The target is a DUF6894 domain-containing protein from Bradyrhizobium. Its site combines hydrophobic side chains on strands with a largely polar set of helix and loop residues. The binder is an antibody Fv, with its heavy chain (HC) and light chain (LC) each numbered sequentially.

Target sequence: MATRYYFDIRNGEELYADRQGIELRDEETAAHEAMQSLLSMANDNPPLDKHNSLAFEVRTDQGPLFQVSLNRGITRR

Starting design: VH: EVQLVESGGGLVQPGGSLRLSCAASGFRIFFAGMNWVRQAPGKGLEWVSWITAFNGDTYYADSVKGRFTISRDNAKNSLSLQMNSLRDEDTAVYYCAKDMYPEIYRAMAVWGQGTTVTVSS VL: DIQMTQSPSSVSASVGDRVTITCRASQGISNPLAWYQQKPGKAPKFLIYAASRLASGVPSRFSGSGSGTDFTLTISSLQPEDFATYYCLQSYSNLLTFGGGTKVEIK

Modelled complex:
């Protein structure tokens, strides 16, 4: 059974809501698709700051499920 | 690997209709802004239409507004362009193109090889 | 609509030459301007976004600059593979527009 997952984009305090969603097989697939999208976004946009982050807040019709995020930074030793 | 393959081009009479398709692989089309761009023989590039990532809001060049409809099928992972009331000036190679993300840059990063539409009597 | 006037329409150049191509917008736009390279019979290739940022894998001899209405693409030392037609694209508005193109030819 496919479930409809919504991928809201978190940008600081602003949340850009996904009103359409997409039917995916399971939660693992939803997490994988979100992470692949974040990696593509990060690859298209190299960081200008020492630290930045990109995140999806993933939900279904039954409510919030999880967040998938990608944080980039340089840590010197 | 992101790839885009257009299909559905052909010869059509003025006033006719044609539906172009673009098969996407290596990414889910739902997550990306998608465009159609055309190029008439010996001419430059002309943007035709855009559908946004996620919510799927649509935009059209004035030259095609009311005649062309962009859509996507998330289950098939494909983009479509329904073209109605075709005119001689619609003769072109039609490319589909994927935006880089995030939306603020809206540069078309990945292109298909195009499909040819010829509108003539 | 925002009109993009690209100049020159063509340029003849030799390998090693510095080539500069310009685009002018009919009204002020900030930086959402991209550059594309196209060879005959091929799809356009993505070169530059946000006026000055190189796309992944693009050689450093390519550079972009400008803001407002005037934008330039510069090839610092032309190579044989750079003979092509170049297009600018504005994406400041939801109605995107390309420049008319600049053909770079062998002198």
């Amino acid at each position: 059974m496919a479930t409809r997952y919504y991928f809201d984009i978190r940008n600081g305090e602003e949340l850009y809501a996904d009103r359409q969603g997409i039917e995916l097989r399971d939660e693992e697939t939803a997490a994988h698709e979100a992470m692949q999208s974040l990696l593509s976004m990060a690859n298209d946009n190299p960081p200008l700051d020492k630290h930045n982050s990109l995140a999806f807040e993933v939900r279904t019709d039954q409510g919030p499920l999880f967040q998938v995020s990608l944080n980039r930074g340089i840590t010197r030793r | 690997e992101v790839q885009l393959v257009e299909s559905g081009g052909g010869l059509v009479q003025p006033g006719g209709s044609l539906r172009l398709s673009c098969a996407a692989s290596g990414f889910r089309i739902f997550f990306a802004g998608m465009n159609w761009v055309r190029q008439a023989p010996g001419k430059g590039l002309e943007w035709v239409s855009w559908i946004t990532a996620f919510n799927g809001d649509t935009y059209y060049a004035d030259s095609v507004k009311g005649r062309f409809t962009i859509s996507r099928d998330n289950a098939k992972n494909s983009l479509s362009l329904q073209m109605n009331s075709l005119r001689d000036e619609d003769t072109a190679v039609y490319y589909c193109a994927k935006d880089m993300y995030p939306e603020i840059y809206r540069a078309m990063a990945v292109w298909g090889q195009g499909t040819t539409v010829t509108v003539s009597s | 609509d925002i009109q993009m006037t690209q100049s020159p329409s063509s340029v003849s150049a030799s390998v090693g030459d510095r080539v500069t191509i310009t685009c002018r917008a009919s009204q002020g736009i900030s930086n959402p301007l991209a550059w594309y390279q196209q060879k005959p019979g091929k799809a356009p290739k993505f070169l530059i976004y946000a006026a000055s940022r190189l796309a992944s894998g693009v050689p450093s001899r390519f550079s972009g600059s400008g803001s407002g209405t005037d934008f330039t693409l510069t090839i610092s030392s032309l190579q044989p593979e750079d003979f092509a037609t170049y297009y600018c694209l504005q994406s400041y508005s939801n109605l995107l527009t390309f420049g008319g193109g600049t053909k770079v030819e062998i002198k």

All structures and outcomes here are computed, not measured, and each effect reflects how a predictive model rates the interface. Each variant is compared with the template, the best design up to that point.

HC F31V+M100K is predicted to impair binding. In the starting design, HC F31 in CDR-H1 rests against target F7, E33, S37 and F56, while HC M100 in CDR-H3 lies against target D44. Valine offers less surface and lysine adds a charge, but the model cannot place this variant reliably, and the two effects cannot be separated.

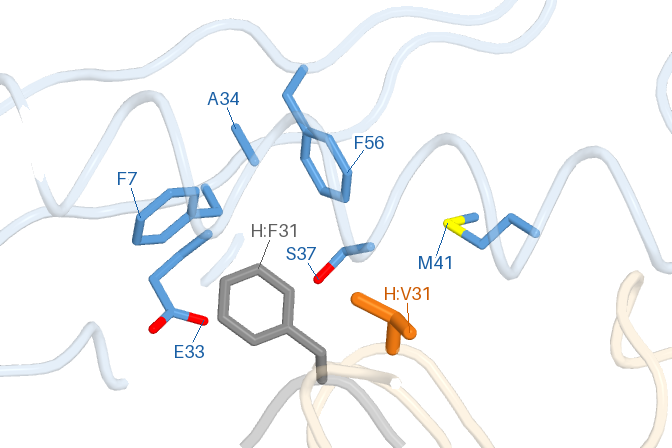
HC F31V near target F7, E33, S37 and F56, with the old side chain gray, the new one orange and target residues blue. Throughout, dashed lines are the polar contacts of just the one model drawn; only those that persist from model to model count as bonds in the text.

HC F54Y underperforms in silico. This CDR-H2 phenylalanine meets target F7, I9 and F56, a hydrophobic patch on the strands, as well as D18. The variant's placement is uncertain, but tyrosine's hydroxyl may be costly to bury against so nonpolar a surface.

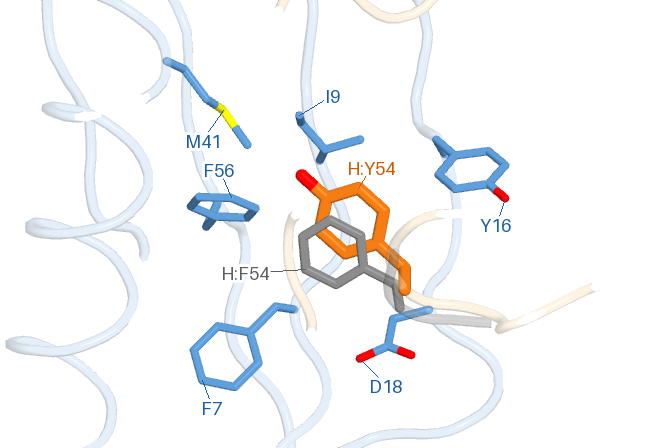
HC F54Y beside target F7, I9, D18 and F56.

With HC F31Y+K98R, the Fv is less likely to bind, by the model. One change adds a hydroxyl to the ring facing target F7 and F56. The other replaces a CDR-H3 lysine that only grazes target S40 and D44. No dependable complex emerges to show which matters, and the starting design remains the template.

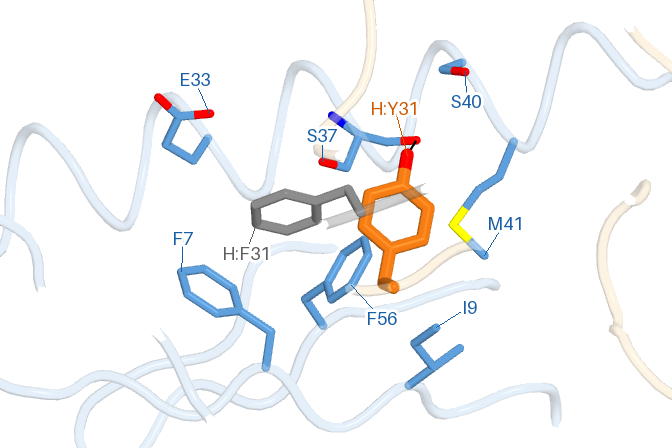
HC F31Y among target F7, E33, S37 and F56.

HC R28K is predicted to improve binding. At this CDR-H1 position, arginine and lysine both lie against target E33 and both carry a positive charge, so the contacts do not explain the gain. The variant becomes the template.

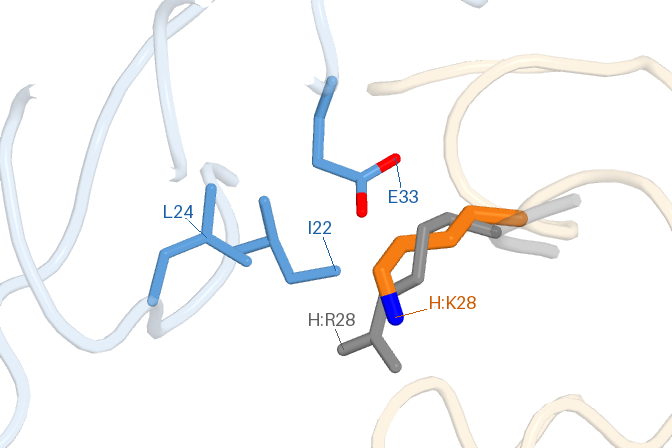
HC R28K near target I22, L24 and E33.

HC K28N+P102S outperforms that template in silico. HC N28 keeps the contact with target E33 and adds a hydrogen bond to it. In CDR-H3, proline hardly reaches target N45, whereas serine hydrogen-bonds to it. The neighbouring HC Y101 also gains contact with target S40 and loses it with target L54. Either new hydrogen bond could contribute, and both changes are carried forward.

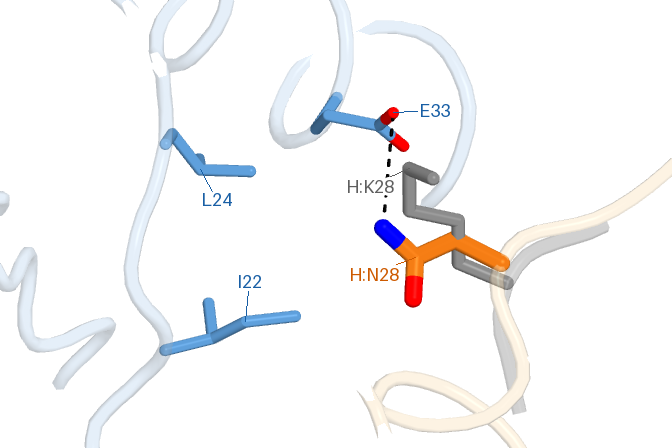
HC K28N alongside target I22, L24 and E33.

HC Y101R makes binding less likely, by the model. The tyrosine lies along target helix residues S40, M41 and D44, with backbone hydrogen bonds to D44 and N45. Arginine merely brushes S40 and D44, and HC F31 loses touch with target F56. A broad ring probably seats CDR-H3 on this helix better than a flexible, charged chain does.

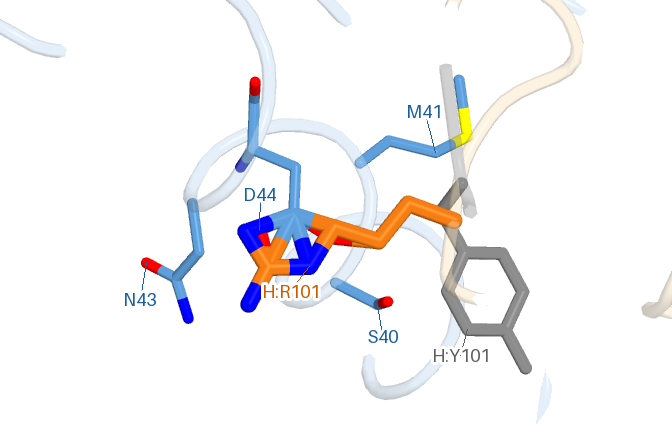
HC Y101R with target S40, M41, N43 and D44.

HC S102R is predicted to impair binding. Serine's hydrogen bond to target N45 disappears, and arginine finds no lasting partner. HC Y101 also loses its contact with target S40 and its backbone hydrogen bond to N45, suggesting that the larger residue disturbs its neighbour.

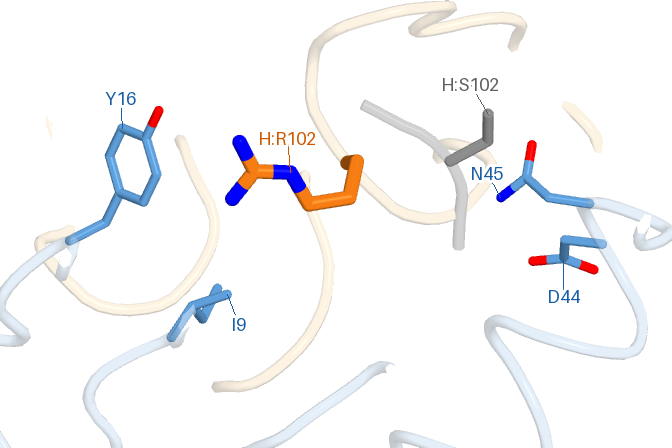
HC S102R near target I9, Y16, D44 and N45.

The HC N28H variant underperforms in silico. Histidine touches both target I22 and E33 but lacks asparagine's hydrogen bond to E33. The added contact apparently does not make up for a well-placed polar interaction.

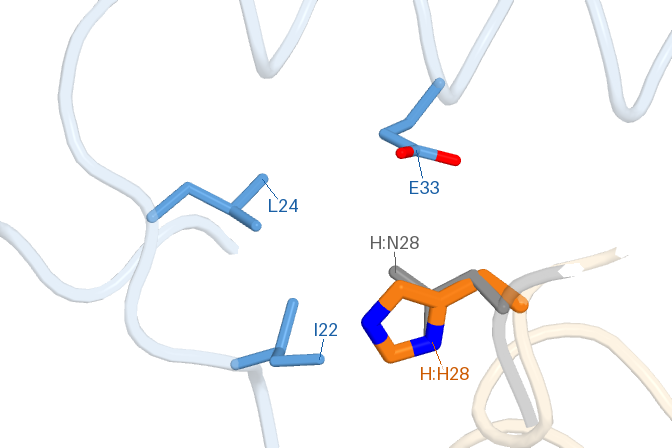
HC N28H beside target I22, L24 and E33.

HC N28G is predicted to impair binding severely. With no side chain, the position loses both its packing and its hydrogen bond to target E33, and HC F31 no longer reaches target F56. Glycine's backbone freedom may also loosen CDR-H1.

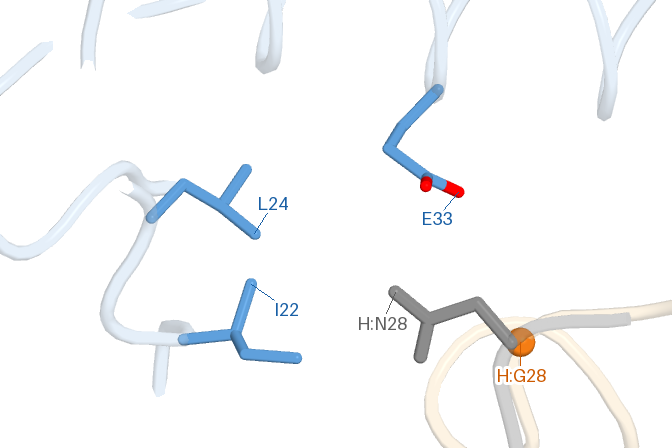
HC N28G with target I22, L24 and E33.

HC F30W+N55Q is far less likely to bind, by the model. In the template, HC F30 of CDR-H1 covers target D18, G21 and I22, and HC N55 of CDR-H2 hydrogen-bonds to the target backbone at A17 and R19. Both replacements are larger and might spoil the fit around this loop, but the variant has no trustworthy pose, and neither change is tested alone.

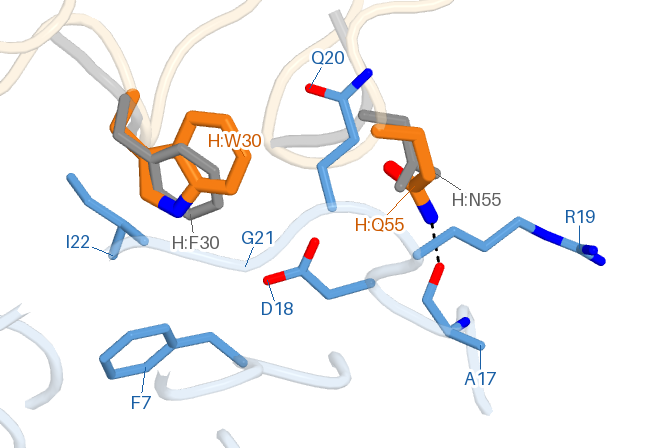
HC F30W+N55Q by target F7 and the stretch from A17 to I22.

On its own, HC M100K underperforms in silico. Lysine keeps methionine's contact with target D44 and adds a salt bridge, while HC Y105 gains contact with target N45. However, HC F30 parts from target D18, HC F31 parts from target F56, and HC Y101 loses its backbone hydrogen bond to target D44. These losses plausibly outweigh the new ion pair, which shows why a change must be judged across the whole interface.

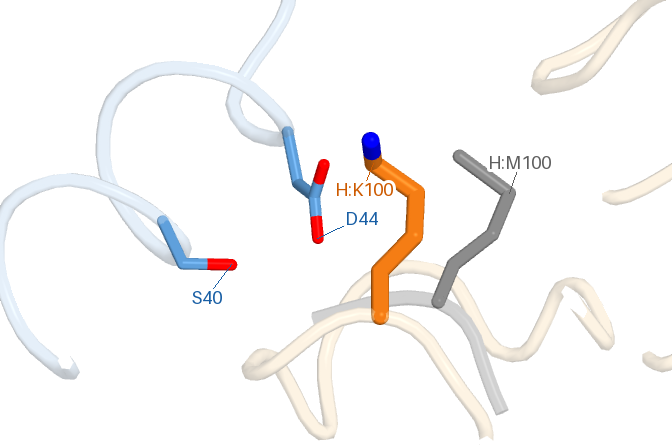
HC M100K next to target S40 and D44.

As a single change, HC F31Y is predicted to impair binding greatly. Phenylalanine nestles among target F7, E33, S37 and F56, whereas with tyrosine the model settles on no clear arrangement. Only a hydroxyl differs, so this spot may lack either the room or a polar partner for it.

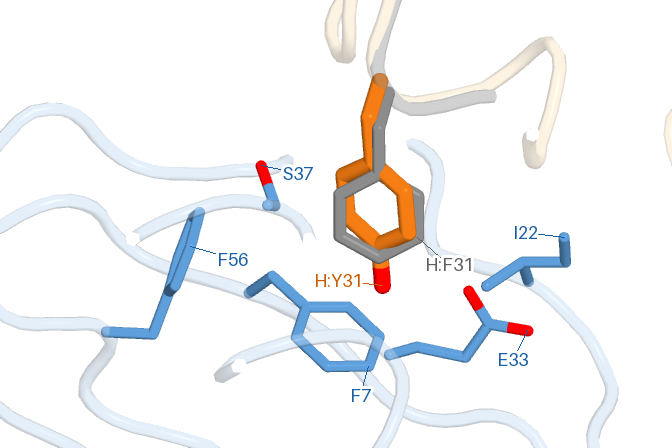
HC F31Y, overlaid on the template's pose, with target F7, I22, E33, S37 and F56.

HC F31R+LC R53F underperforms by a wide margin in silico. It puts a charge where the HC ring meets target F7 and F56, and replaces a CDR-L2 arginine that has no stable contact. The resulting complex is too uncertain to read. Losing the HC ring is the likelier cause, though the pairing prevents a firm assignment.

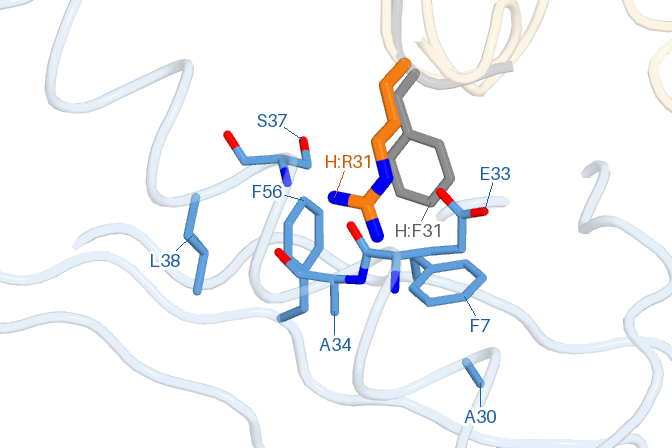
HC F31R, superimposed on the template's pose, near target F7, E33, S37 and F56.

HC F30L+F54I leaves the Fv much less likely to bind, by the model. The two original rings contact target D18, G21 and I22, and target F7, I9 and F56, respectively. Both replacements are hydrophobic, yet no convincing pose results. Ring size or shape therefore seems to matter at one or both positions.

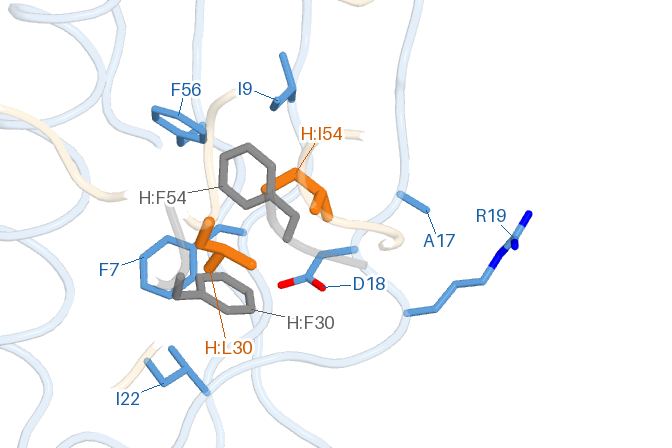
HC F30L+F54I among target F7, I9, D18, I22 and F56.

HC F31H is predicted to impair binding sharply. Histidine keeps a flat ring at the position facing target F7 and F56, but it is smaller and more polar, and its contacts cannot be assigned with confidence. Together with the tyrosine result, this suggests that the ring must also be nonpolar.

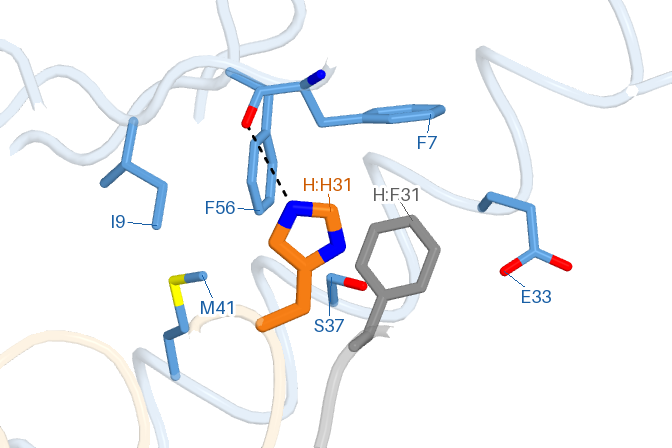
HC F31H beside target F7, E33, S37 and F56.

HC A109D+LC R53M outperforms the template in silico. Neither original residue holds a steady contact. LC M53 now rests on target P46, as does HC Y105, although HC F30 loses target D18 and HC F31 loses target F56. HC D109 in CDR-H3 sits near target D44, a pairing of like charges that would ordinarily be unfavorable. Methionine against the nonpolar proline ring is a plausible source of the gain, but neither change is isolated. Both are kept.

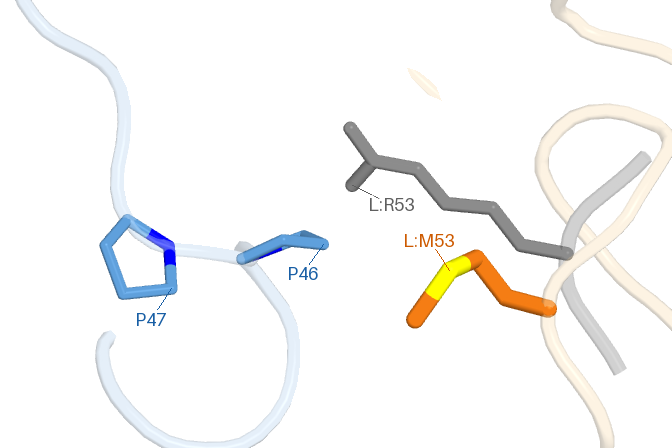
LC R53M near target P46 and P47.

The best design overall carries HC R28N+P102S+A109D and LC R53M. By the model, it is far more likely to bind than the starting design, and its interface is predicted with moderate confidence.

Its sequence: VH: EVQLVESGGGLVQPGGSLRLSCAASGFNIFFAGMNWVRQAPGKGLEWVSWITAFNGDTYYADSVKGRFTISRDNAKNSLSLQMNSLRDEDTAVYYCAKDMYSEIYRAMDVWGQGTTVTVSS VL: DIQMTQSPSSVSASVGDRVTITCRASQGISNPLAWYQQKPGKAPKFLIYAASMLASGVPSRFSGSGSGTDFTLTISSLQPEDFATYYCLQSYSNLLTFGGGTKVEIK

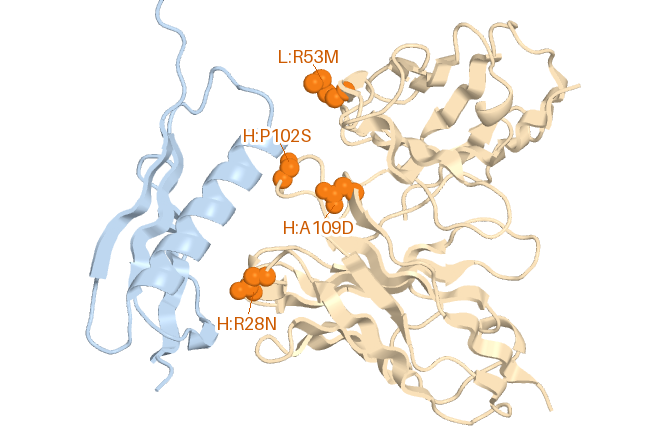
The whole final complex, with the target pale blue, the binder pale orange and side chains that differ from the start as orange spheres.

Against this target, the predictions favor phenylalanine at HC 31 and HC 54, facing the hydrophobic patch around target F7, and tyrosine at HC 101, along the helix bearing S40, M41 and D44. They also favor keeping HC F30 and N55 against the target stretch from A17 to I22, although that evidence comes from paired changes.

Around this core, the preferred designs have compact polar side chains: asparagine at HC 28 for target E33, and serine at HC 102 for target N45. Methionine is favored over lysine at HC 100, and methionine at LC 53, beside target P46, is favored in combination with HC D109. The predictions argue against polar rings at HC 31 or HC 54, glycine or histidine at HC 28, and positive charges at HC 100 to 102, even with the acidic target D44 close by.